# Reading a nanobody interface on Brucella FabZ

The target is FabZ from Brucella abortus, the 3-hydroxyacyl-[acyl-carrier-protein] dehydratase of fatty acid synthesis. The site considered here consists of beta strands and adjoining loops.

Target sequence: MSDDNQTKLEAADIQALLAVLPHRYPFLLIDRIVDIDGDVSATGIKNVTINEPHFTGHFPENPIMPGVLIVEAMAQTAGAISLLQRKTGRPGVVYFMTIDNAKFRRPVVPGDRLLLYVKKIKQRANISKYECVAEVDGVKVAEAEVAAMISVADENL

The binder is a 115-residue nanobody that starts as: QLQLVESGGGLVQAGGSMRLSCAASRNIKNYSMGWHRQAPGKQRELVAKIRSSFTIYADSVKGRFTISRDNTKNTVYLQMNSLKVEDTAVYYCAAYDPTDDDSYWGQGTQVTVSS

Every structure and every effect on binding described here is computed rather than measured. Each trial makes replacements in the parent, the best design so far, and is compared with it. Numbering runs sequentially along each chain, without an antibody scheme.

## The binder's CDR loops

Problem 1. If the Y96F variant were built, would it beat the parent at binding FabZ?

Solution. Probably not; it is predicted to fall short. This CDR3 replacement removes a hydroxyl, but neither design can be placed reliably on the target, so contacts cannot explain the loss.

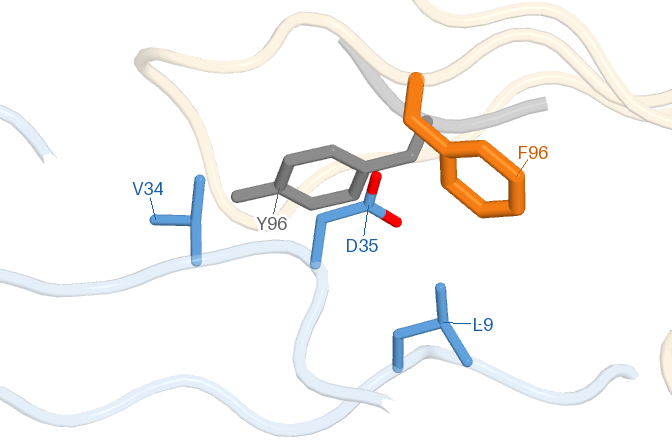
Y96F with target Leu9, Val34 and Asp35; close-ups show the old side chain in gray, the new one in orange and target residues in blue. Each close-up shows one of several predicted models, with close polar atoms joined by dashes; the description keeps to bonds found in a majority of the models.

Problem 2. Would the D101E variant bind better or worse than the parent?

Solution. Neither; predicted binding is about the same. The CDR3 acid grows by one methylene, the binding mode stays uncertain, and the replacement is not kept.

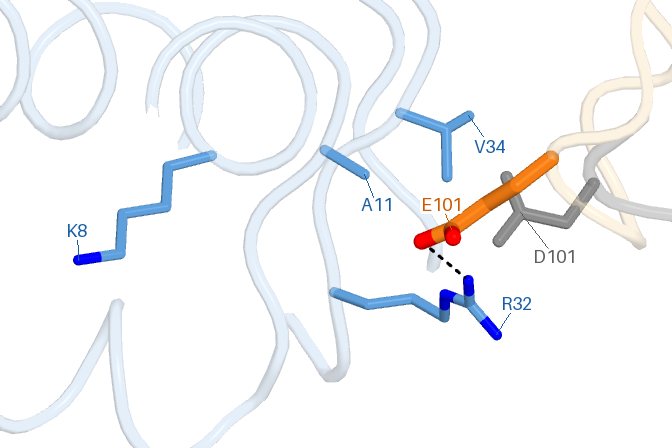
D101E with target Lys8, Ala11, Arg32 and Val34.

Problem 3. Do R51H, F54R, T55D and P98Y together weaken or strengthen the association?

Solution. They weaken it in the model. Charges move around CDR2, which loses a phenyl ring, and CDR3 loses a rigid proline. Without a dependable structure, the cause is unresolved.

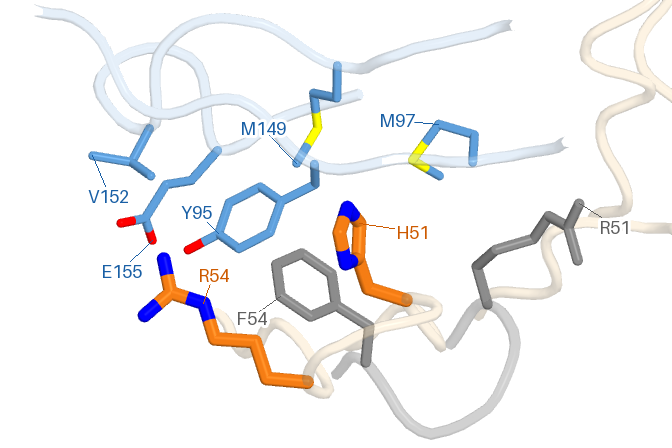
R51H and F54R, with the old binder overlaid on the new pose, beside target Tyr95, Met97 and Met149.

Problem 4. Is binding lost with K29S, I56V and S103W?

Solution. Yes, predicted binding declines. CDR1 loses a charge, CDR2 loses a methyl group and CDR3 gains a bulky indole, but there are no trustworthy contacts to interpret.

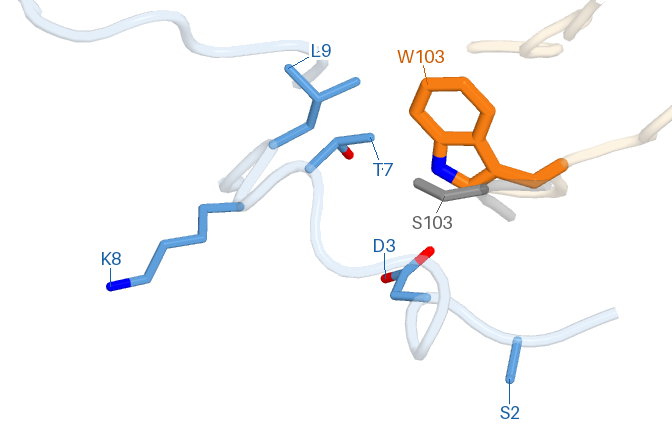
S103W with target Thr7, Lys8 and Leu9.

Problem 5. Would a variant carrying K29D, Y96F and D101E outdo the parent?

Solution. Probably not; the two are predicted to be even. Reversing a CDR1 charge alongside two conservative CDR3 replacements leaves the placement uncertain. The starting design remains the parent.

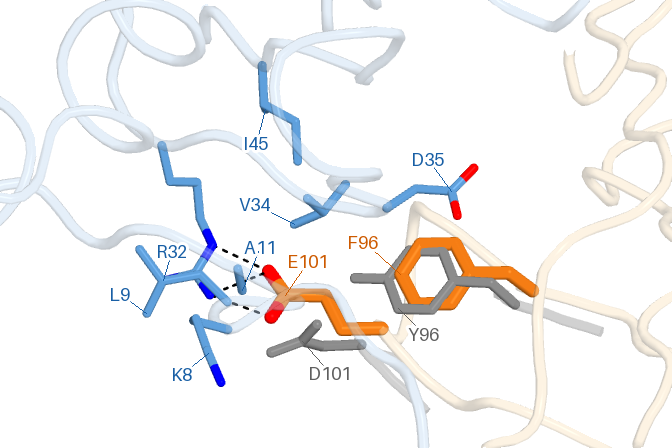
D101E and Y96F with target Arg32, Val34, Asp35 and Ile45.

Problem 6. Would the variant with S53D, I56V, D101E and S103R bind the target better or worse than the parent?

Solution. Far better, by prediction, and this variant becomes the parent. A defined binding mode appears. In CDR3, Arg103 forms salt bridges with target Asp35 and Asp37 and hydrogen-bonds to the backbone of target Ile36, while Glu101 pairs with target Arg32. In CDR2, Val56 rests against target Ser41 and Lys119, and Asp53 grazes target Lys140.

Complementary charges plausibly settle the binder in place. D101E alone makes no difference in trial 2, so the gain needs at least one of its companions.

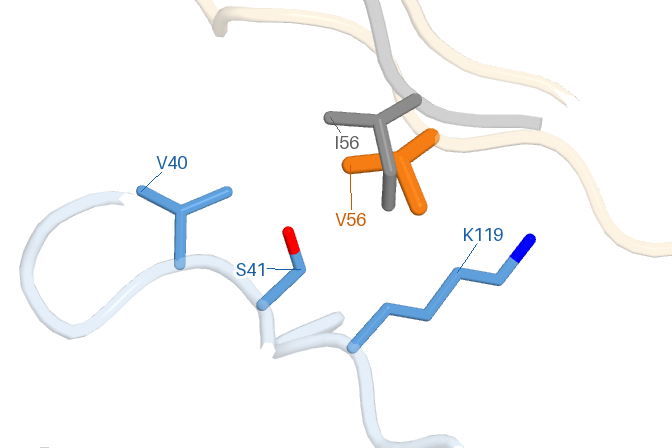
I56V with target Val40, Ser41 and Lys119.

## Around the target's acidic loop

Problem 7. Does combining K49H, V56Y, Y96S and R103L weaken or strengthen the association?

Solution. It greatly weakens the modelled association, and the pose becomes unreliable. In the parent, Lys49 and Arg103 both form salt bridges with target Asp35 and Asp37, and Tyr96 lies against target Val34 and Asp35. Leucine and a mostly neutral histidine probably cannot satisfy those acids, though the lost ring at 96 or added bulk at 56 may also matter.

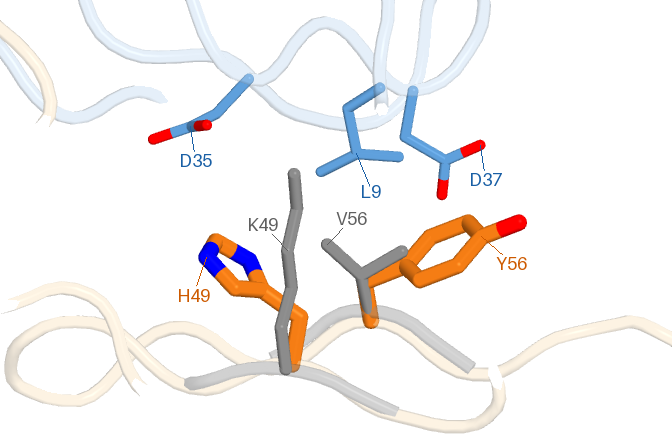
K49H and V56Y, with the old binder overlaid on the new pose, beside target Leu9, Asp35 and Asp37.

Problem 8. Is binding lost with R103W?

Solution. Yes, predicted binding drops sharply. Trp103 leans on target Leu9, giving up arginine's bonds to target Asp35, Ile36 and Asp37. The binder shifts, and its Lys49 loses the salt bridge to target Asp37. New contacts elsewhere do not compensate. This single replacement suggests that bulk cannot stand in for positive charge here.

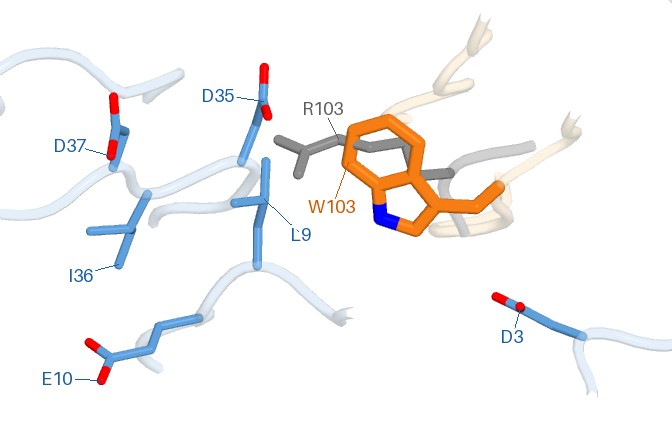
R103W with target Leu9, Asp35, Ile36 and Asp37.

Problem 9. Once built, would a variant with S32K, K49Y, R51K and E101D beat the parent?

Solution. Probably not; it is expected to fall far short, with no settled pose. Tyrosine removes the charge that Lys49 offers the acidic loop. Lysine lacks the flat guanidinium of Arg51, which engages target Tyr117 and Glu135, and Asp101 has less reach toward target Arg32. Binder Ser32, which only brushes the target, becomes long and charged. Any of these could contribute.

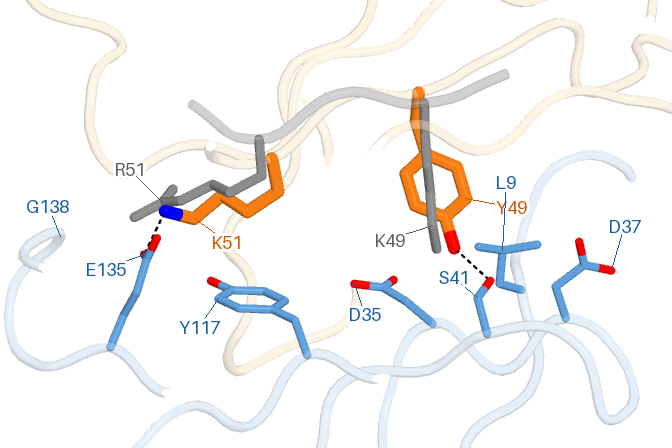
K49Y and R51K with target Asp35, Asp37, Tyr117 and Glu135.

## The target's strands and the interface rim

Problem 10. Would the variant with T55I, Y96F and T99Q bind better or worse?

Solution. Better, according to the prediction, and all three replacements carry forward. Their own contacts change little: Ile55 keeps a backbone hydrogen bond to target Lys119, Phe96 still covers target Val34 and Asp35, and position 99 has no lasting partner. Binder Glu101, however, gains contact with target Ile45 and a salt bridge to target Arg113. The benefit may therefore be indirect. Y96F alone loses in trial 1, a reminder that context matters.

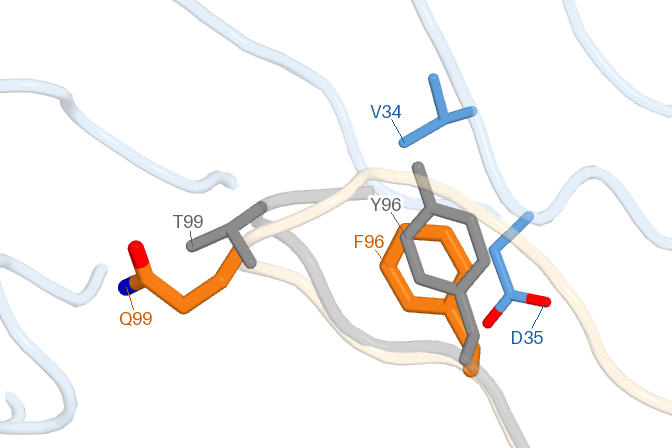
Y96F and T99Q with target Val34 and Asp35.

Problem 11. Does K29A weaken or strengthen the association?

Solution. It does neither in the model and is not kept. Neither lysine nor alanine holds a steady contact with FabZ, which probably explains the tolerance. Contacts elsewhere shift near the target's N-terminus with no net effect.

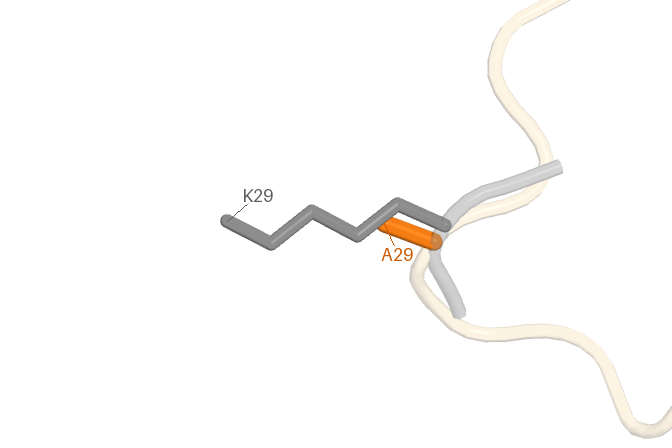
K29A, with no target residue near enough to draw.

Problem 12. Is binding lost with S32T?

Solution. No, predicted binding is preserved. Both small hydroxyl side chains skim target Asp35 and Tyr117. Some contacts disappear, including the hydrogen bond from binder His36 to target Asp37, apparently at little cost. The parent keeps serine.

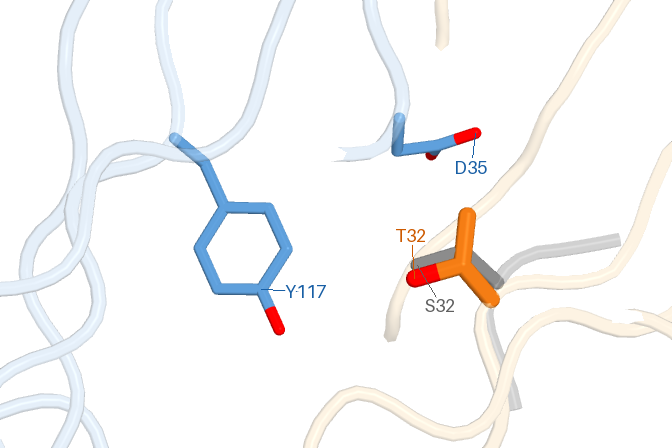
S32T with target Asp35 and Tyr117.

Problem 13. If the S52N variant were made, would it beat the parent?

Solution. Most likely yes, though the predicted gain is slight, and it becomes the parent. Ser52 has no stable partner, whereas Asn52 hydrogen-bonds to target Glu135, plausibly because the amide reaches farther. Binder Phe54 also gains contact with target Cys132.

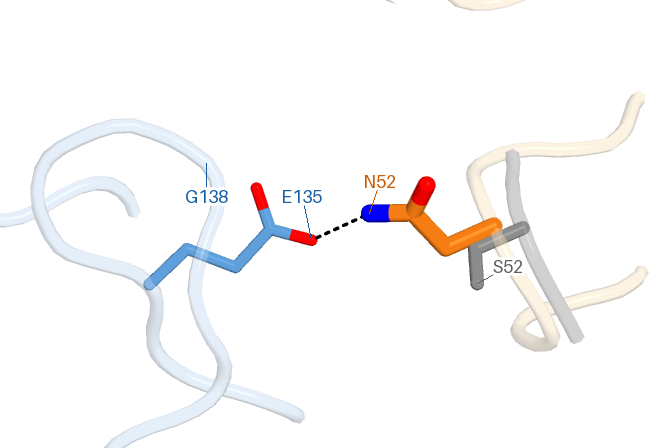
S52N with target Glu135 and Gly138.

Problem 14. Would the R51I variant bind better or worse?

Solution. Neither; it is predicted to match the parent, which stays. Ile51 still lies against target Tyr117 but loses arginine's hydrogen bond to it and the salt bridge to target Glu135. The bridge that binder Asp53 by now makes with target Lys140 also goes, while binder Ser32 gains a hydrogen bond to target Asp35. Retained packing and this new bond may offset the losses.

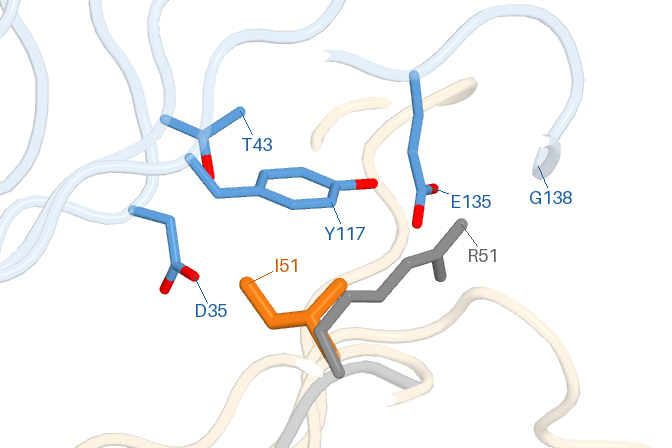
R51I with target Asp35, Tyr117 and Glu135.

## Across the CDR face

Problem 15. Do D53Q, V56Q, P98V and E101Y weaken or strengthen the association?

Solution. They weaken it severely in the prediction, leaving no reliable placement. Two binder acids disappear: Asp53, paired with target Lys140, and Glu101, paired with target Arg32 and Arg113. Val56 gives way to a longer, polar residue. Also gone is Pro98, which sits against target Leu115 and hydrogen-bonds through its backbone to target Arg113. Lost charge pairing and disturbed packing are both plausible causes.

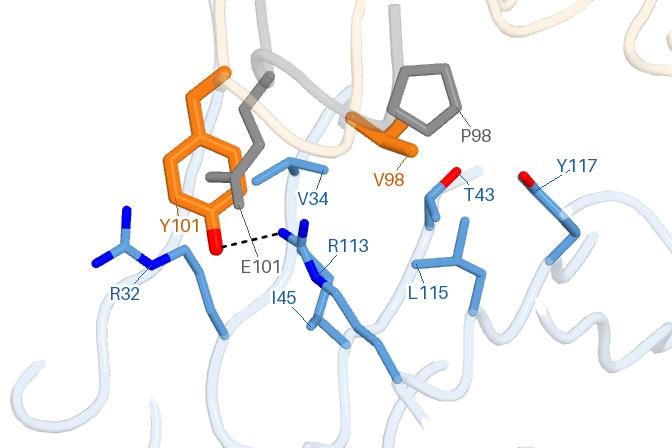
E101Y and P98V with target Arg32, Ile45, Arg113 and Leu115.

Problem 16. Is binding lost with K29D, N30L, R51I and D102R?

Solution. No, computed binding holds level, and the parent stays. Positions 29 and 102 lack steady contacts before and after, which may be why charge reversals are tolerated. Leu30 makes a new, glancing contact with target Gly138, and Ile51 again keeps only the packing against target Tyr117.

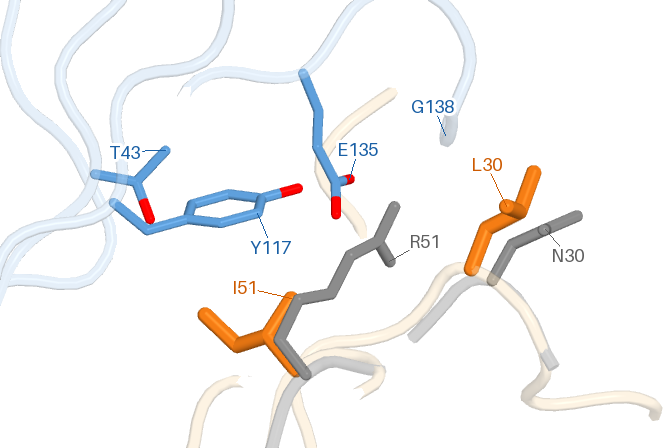
R51I and N30L with target Tyr117, Glu135 and Gly138.

Problem 17. Would a variant built with K29V, N30L, S32T and D102R surpass the parent?

Solution. Probably not; they are expected to tie, so nothing carries forward. Positions 29 and 102 remain unengaged, Leu30 just reaches target Gly138, and Thr32, like serine, brushes target Asp35 and Tyr117. These contacts seem too marginal to matter.

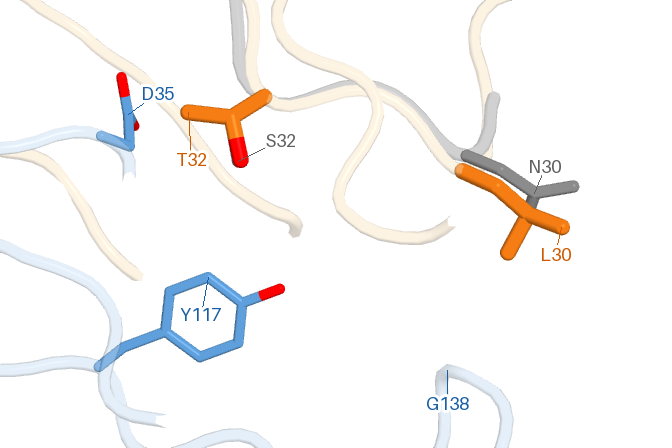
S32T and N30L with target Asp35, Tyr117 and Gly138.

Problem 18. Would a variant carrying N52K, F96L and R103A bind FabZ better or worse than the parent?

Solution. Far worse, by prediction. Ala103 touches target Leu9 but cannot replace arginine's salt bridges to target Asp35 and Asp37. Leu96 loses the contact with target Val34, and Lys52 trades its hydrogen bond with target Glu135 for one to the backbone of target Gly138. Trial 8 points to the missing arginine as a likely contributor, although its share is not isolated here.

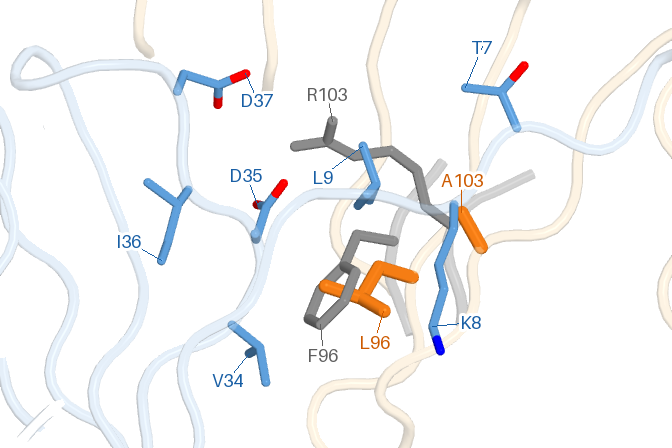
R103A and F96L with target Leu9, Val34, Asp35 and Asp37.

## The whole interface

The best design comes from trial 13 and carries S52N, S53D, T55I, I56V, Y96F, T99Q, D101E and S103R. Its interface is modelled with confidence, and its predicted binding is far better than the starting design's.

Final sequence: QLQLVESGGGLVQAGGSMRLSCAASRNIKNYSMGWHRQAPGKQRELVAKIRNDFIVYADSVKGRFTISRDNTKNTVYLQMNSLKVEDTAVYYCAAFDPQDEDRYWGQGTQVTVSS

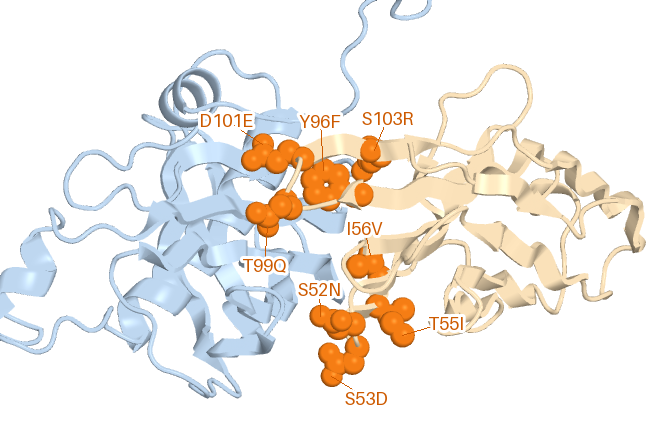
The final complex, with the target in pale blue, the binder in pale orange and side chains that differ from the start as orange spheres.

The predictions favor matching charges across this site. Binder Lys49 and Arg103 supply positive groups to target Asp35 and Asp37, with the clearest evidence for Arg103. A long acid at binder position 101 reaches target Arg32 and Arg113, and an amide at 52 adds a small benefit beside target Glu135.

The favored design also packs closely. Its aromatic Phe54 lies across target residues 117–119 and 131–133, Phe96 covers target Val34 and Asp35, Pro98 meets target Leu115, and compact Val56 fits beside target Ser41 and Lys119. Position 51 accepts arginine or isoleucine against target Tyr117, while 29, 30 and 102 tolerate the replacements tried in this pose.

Above all, the predictions argue against giving up Arg103. They also disfavor combinations that remove the charge at binder position 49 or 101 while placing larger side chains at 56.